# Designing a minibinder against a TfoX domain protein

The target is a TfoX N-terminal domain-containing protein from Bacteroidota, and the sequence used here may be just one domain of it.

Target sequence: MTLAETRFHEIAAQLPEAVKGKMFGALCLKAPNGKAALMVWHGFMIFKLDKPALNETLSLDGAQLFTPMEGRPMNGWVQLDASHADRWESLAGEAFAYVRTLEK

Starting binder, 68 residues: SENLSEEERLRIVSEAREFLIEMLDEGEEEVEKFVLSQPLDEESEKKMPATFYRYMRIYKRYLEEKNQ

Structure prediction before any mutation:
């Protein structure tokens, strides 16, 4: 189990009403409204953030927009590797709070 | 396995479609255009997780067949 997978389960246990799931075999945490807040993607954590939090997070060294298919980033999703694992818990909380405000 | 039931194939297509609608924040028509535009060649395979690549190829093939 990777560090990201271990931290995912710890984070999920700390967020009330969080719903664990999977997409393409990758761990995904959803809000009760069904919106995805974070996912473990190939050893990285990706987070769905509002514009201010997204821009702030993108200022971190090595942070980048989630771009699983070259040339087109996924809107609002930022990717962070294990060098920033100390930020994953707080960002998960921000992402979870954000996506709960979205309409499905 | 390489031999998918039609039921399993359509489930993969549905999962791939819903994922991209969510992640791209686009409607189904725009997602379909995006997928059809992707080469999904050997270079693409090296840049994606294996399951994601496989699902995208299945979804692209489905769309190509639909358009025939």
């Amino acid at each position: 189990m990777t560090l990201a997978e271990t931290r995912f389960h710890e984070i999920a246990a700390q967020l009330p009403e969080a719903v664990k799931g999977k997409m393409f075999g990758a761990l995904c945490l959803k809000a009760p409204n069904g919106k995805a807040a974070l996912m473990v993607w190939h050893g990285f954590m990706i987070f769905k953030l509002d514009k201010p939090a997204l821009n702030e997070t993108l200022s971190l060294d090595g942070a980048q927009l989630f771009t699983p298919m070259e040339g087109r980033p996924m809107n609002g999703w930022v990717q962070l590797d294990a060098s920033h694992a100390d930020r994953w818990e707080s960002l998960a909380g921000e992402a979870f709070a954000y996506v709960r405000t979205l309409e499905k | 396995s390489e031999n998918l039931s039609e039921e399993e194939r359509l489930r993969i297509v549905s999962e791939a479609r819903e994922f991209l609608i969510e992640m791209l924040d686009e409607g189904e028509e725009e997602v379909e255009k995006f997928v059809l535009s992707q080469p999904l060649d050997e270079e693409s395979e090296k840049k994606m997780p294996a399951t994601f690549y496989r699902y995208m190829r299945i979804y692209k093939r489905y769309l190509e067949e639909k358009n025939q």

The site spans strands and loops of the target. The strands supply M23, M39, W41, K48 and W77, while the loops supply F24, G25, K35, H42 and much of the stretch from F66 to M74.

Every structure and outcome here is computed, and none is measured. Each mutant is built on and compared with the incumbent, the best design so far. Mutations always refer to the binder.

1. What does P49→D do in a binder loop? Result: the mutant is expected to be a stronger binder and becomes the incumbent. Proline rests against target W41 and H42. Aspartate hydrogen-bonds to both, and its backbone bonds to that of target P68. Unlike proline, it offers a polar side chain and a backbone NH, which plausibly explains the gain, although contacts also shift elsewhere.

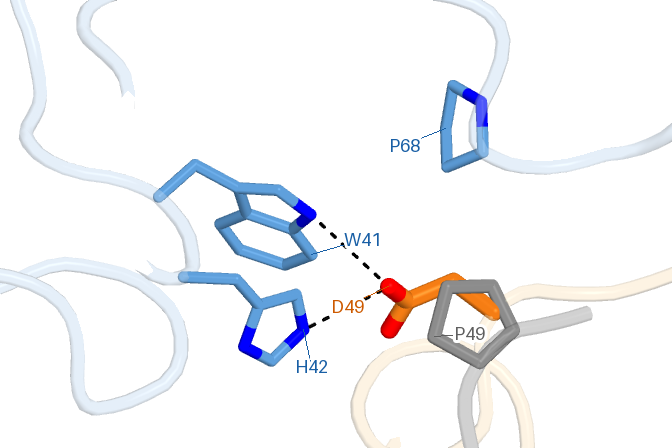
P49→D beside target W41, H42 and P68, with the old binder laid onto the new pose, the old side chain gray, the new one orange and target residues blue. The close-ups each come from a single predicted structure, whose polar contacts are dashed; the text counts only contacts that most of the models share.

2. How does L20→F fare in helix 1? Result: it is predicted to be harmless but no improvement, so L20 stays. Leucine has no steady contact with the target, whereas phenylalanine reaches target F24. Meanwhile binder D49 loses its hydrogen bond to target W41, and the changes may cancel.

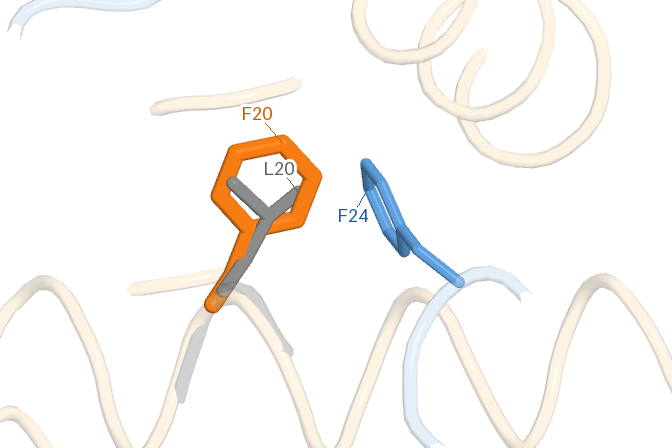
L20→F beside target F24.

3. What happens with F34→T in helix 2? Result: the mutation is predicted to be harmful and is dropped. The phenyl ring lies against target M69 and R72, which the short threonine hardly reaches. Other contacts come and go, but this lost packing is the likeliest cause.

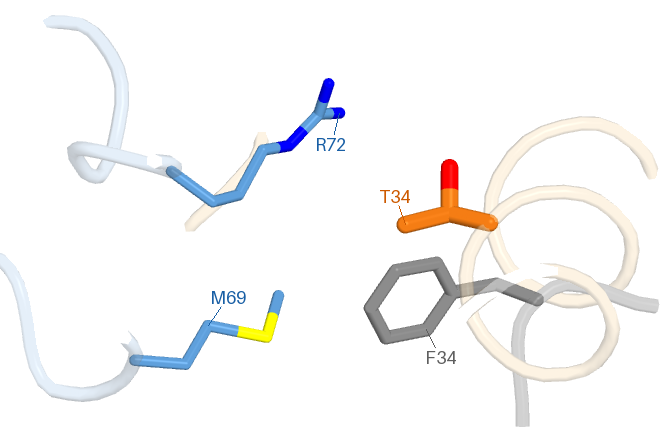
F34→T with target M69 and R72.

4. What about A16→L in helix 1? Result: this mutant is expected to be a weaker binder, and A16 remains. Both side chains touch target F24, while binder D49 loses its packing against target P68. The larger leucine may nudge the binder out of position, though the contacts give no clear explanation.

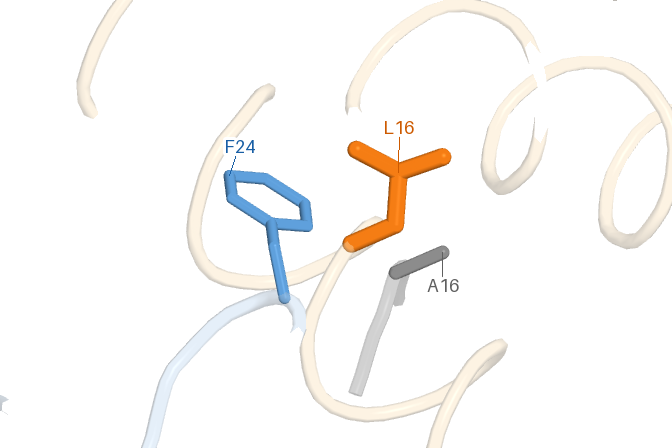
A16→L next to target F24.

5. How does helix 1 take E15→V? Result: the change is predicted to be harmful and is not kept. Glutamate hydrogen-bonds to the backbone of target F24 and G25, whereas valine can only lean on F24. The salt bridge from binder E22 to target K35 also disappears. Nonpolar contact seems a poor substitute for these polar links.

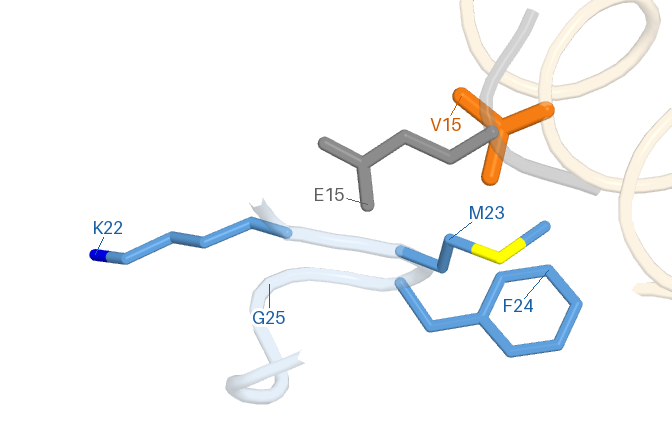
E15→V alongside target K22, M23, F24 and G25.

6. What follows from E22→P, further along helix 1? Result: a weaker binder is expected, so the incumbent stands. Glutamate touches target M23 and forms a salt bridge with target K35, while proline keeps no lasting contact. Losing the charge probably matters, and proline may also distort the helix.

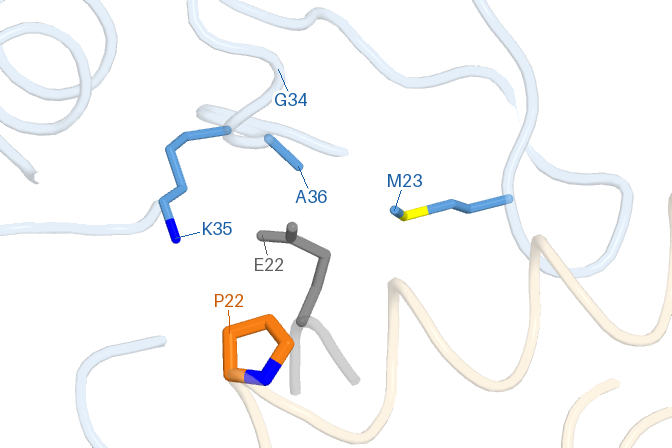
E22→P near target M23, K35 and A36.

7. What does F19→V do in helix 1? Result: it is predicted to be neutral, and F19 is retained. The ring contacts target M23, F24, M39, W41 and F66, while valine touches target M23, F24 and M74. Binder E22 also trades its salt bridge with target K35 for one with K48. Giving up so much packing at no apparent cost suggests that the ring contributes less than its contacts imply.

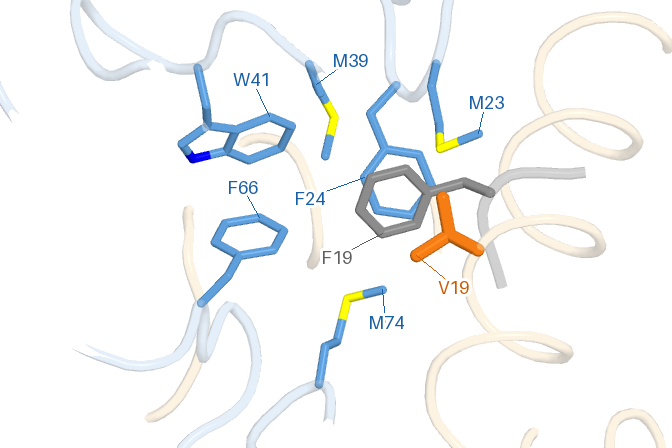
F19→V among target M23, F24, M39, W41, F66 and M74.

8. What if F19→Y, M48→Y and F52→S come together? Result: the mutant is expected to be a far weaker binder and is discarded. In the incumbent, F19 meets the patch around target M39, loop residue M48 touches target M69, and F52 in helix 4 contacts target F24, P68, M69 and M74. The mutant cannot be placed reliably on the target, so its contacts are unknown. Disrupted hydrophobic packing is plausible, but no single mutation can be blamed.

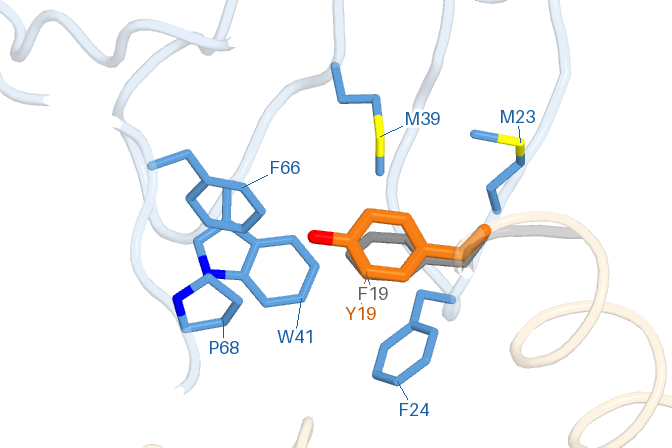
F19→Y, with the mutant laid onto the earlier design's pose, near target M23, F24, M39, W41, F66 and P68.

9. How does F34→Y fare in helix 2? Result: it is predicted to be harmful, and F34 stays. Tyrosine keeps contact with target M69 but loses target R72. Taken with the threonine mutant, this suggests a preference for a large side chain without a polar hydroxyl.

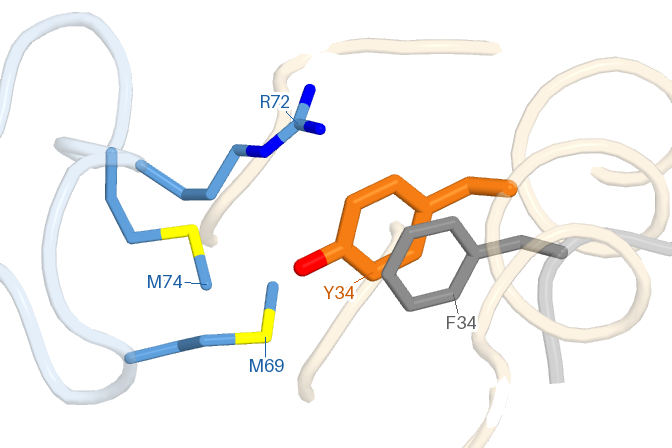
F34→Y with target M69, R72 and M74.

10. What comes of F52→L in helix 4? Result: the swap is predicted to be harmless, without displacing the incumbent. Leucine still reaches target F24, P68 and M69, though not M74, and binder E22 again switches from target K35 to K48. A sizeable aliphatic side chain can apparently do most of the ring's job.

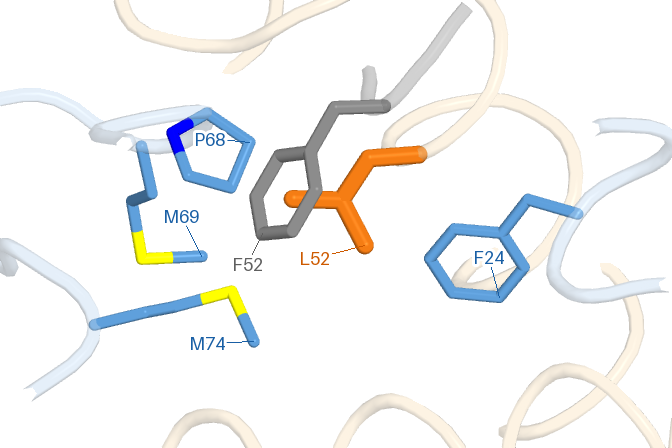
F52→L among target F24, P68, M69 and M74.

11. What happens with F19→S in helix 1? Result: this mutant is expected to be a far stronger binder and takes over as incumbent. Serine gives up target M39, W41 and F66, keeps target M23 and F24, and hydrogen-bonds to the backbone of F24. Binder L20 now reaches target F24, binder M23 meets target M23, and binder F52 touches target W41. Since valine brings no gain, shrinking the side chain seems insufficient on its own. A small residue that also bonds to the loop may let its neighbours settle closer.

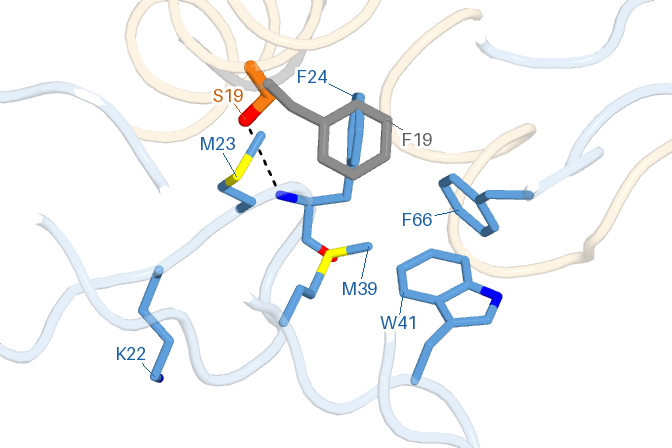
F19→S with target K22, M23, F24, M39, W41 and F66.

12. What does L20→F do with S19 in place? Result: it is again predicted to be neutral and is not adopted. Leucine already touches target F24 in this incumbent, so the ring finds no new partner. The contact between binder M23 and target M23 is lost.

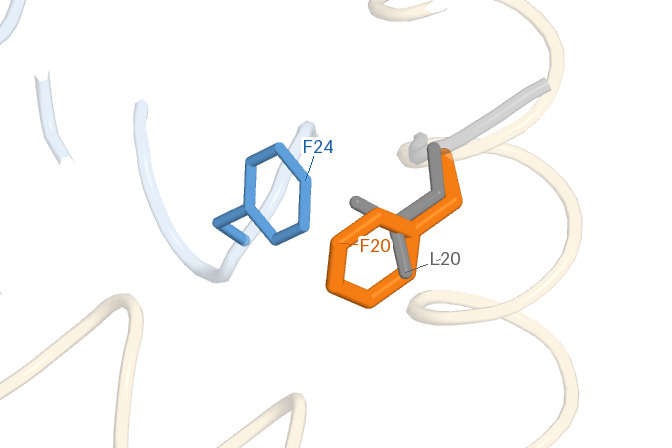
L20→F next to target F24.

13. How does helix 4 take Y55→H? Result: the mutant is expected to be a weaker binder, so Y55 remains. Tyrosine lies against target F24 and G25 and hydrogen-bonds to the G25 backbone. Histidine keeps only the F24 contact, probably because it is too short to make that bond.

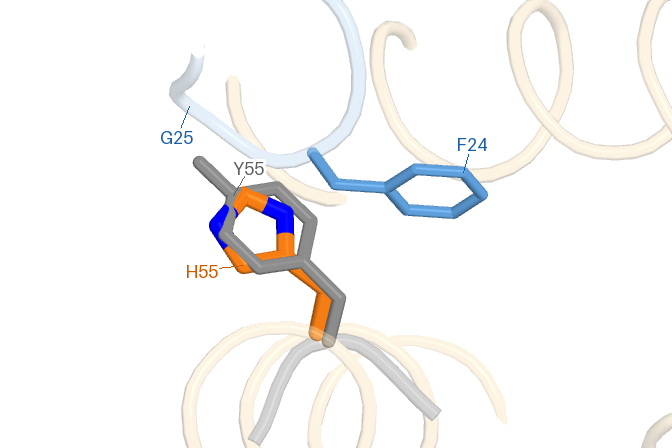
Y55→H beside target F24 and G25.

14. What about L20→F and M23→L in helix 1, together with T51→S in helix 4? Result: the combination is predicted to be helpful, and all three enter the incumbent. Binder F20 touches target F24, as leucine does. Binder L23 keeps the methionine's contacts with target F24, F66, M74 and W77 but lets go of target M23 and M39. Binder T51 rests on target W41, which S51 only grazes. The contacts do not explain the gain. L20→F alone is neutral, so the other mutations presumably matter, but their shares cannot be separated.

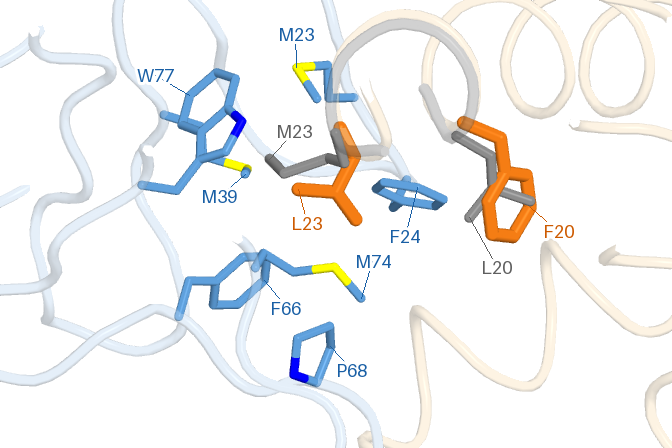
M23→L and L20→F among target M23, F24, M39, F66, M74 and W77.

15. What does the reversal S19→F do? Result: it is predicted to be very harmful, and S19 stays. The ring regains target M39 and W41 but loses both the packing and the hydrogen bond with target F24. Binder E15 loses its bond to target G25, and binder L23 parts from target F24. This supports the idea that holding the loop matters more here than reaching the strands.

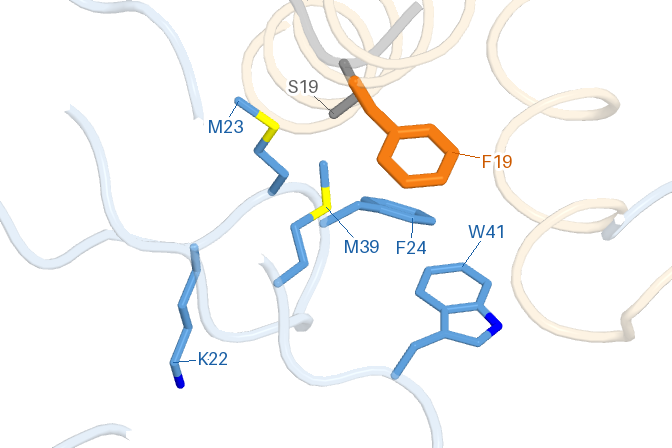
S19→F with target K22, M23, F24, M39 and W41.

16. How does Q38→I fare in a binder loop? Result: the mutation is predicted to be harmless but no better, leaving the incumbent unchanged. Glutamine only brushes target M69, while isoleucine sits against it. Binder F34, M48 and F52 already contact that methionine, so more packing may add little.

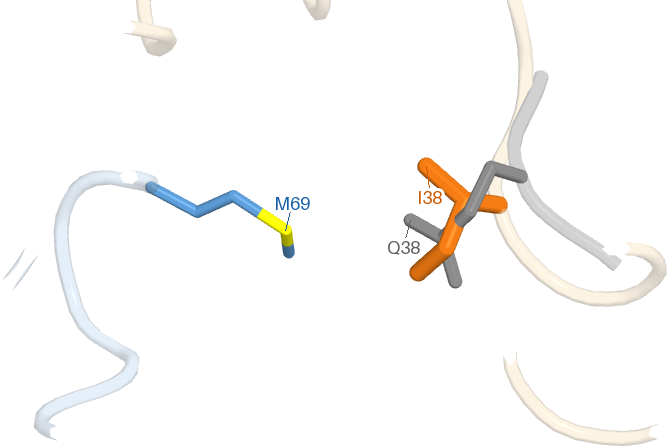
Q38→I beside target M69.

The best design overall is mutant 14, which carries F19→S, L20→F, M23→L, P49→D and T51→S. It is expected to be a far stronger binder than the start, and its interface is predicted with confidence.

Final sequence: SENLSEEERLRIVSEARESFIELLDEGEEEVEKFVLSQPLDEESEKKMDASFYRYMRIYKRYLEEKNQ

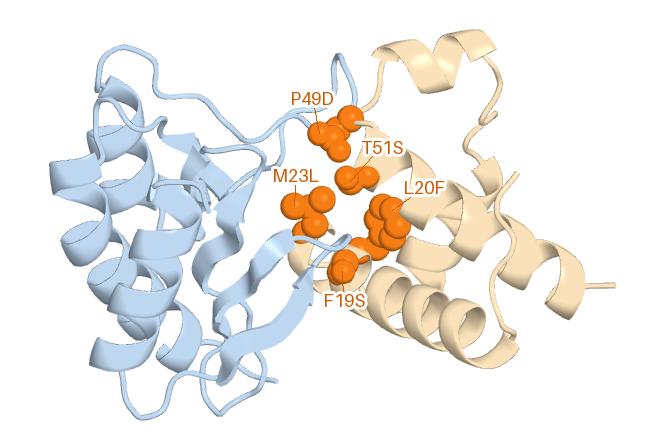
The whole final complex, with the target pale blue, the binder pale orange and side chains that differ from the start as orange spheres.

What does this target want from a binder? The predictions favor hydrogen bonds to the backbone of target F24 and G25, supplied by glutamate at binder position 15, a small serine at 19 and a long-reaching tyrosine at 55. They also favor aspartate at 49, facing target W41, H42 and P68, and glutamate at 22, paired with a target lysine.

Around these polar anchors, they favor hydrophobic packing. Binder L23 sits against target F24, F66, M74 and W77, and binder F34 against target M69 and R72. Leucine and phenylalanine fare about equally as single swaps at binder positions 20 and 52.

They argue against phenylalanine in place of serine at 19, leucine at 16, valine at 15, proline at 22, threonine or tyrosine at 34, histidine at 55, and the combination of F19→Y, M48→Y and F52→S. Extra nonpolar contact alone, as at positions 20 and 38, brings no predicted gain.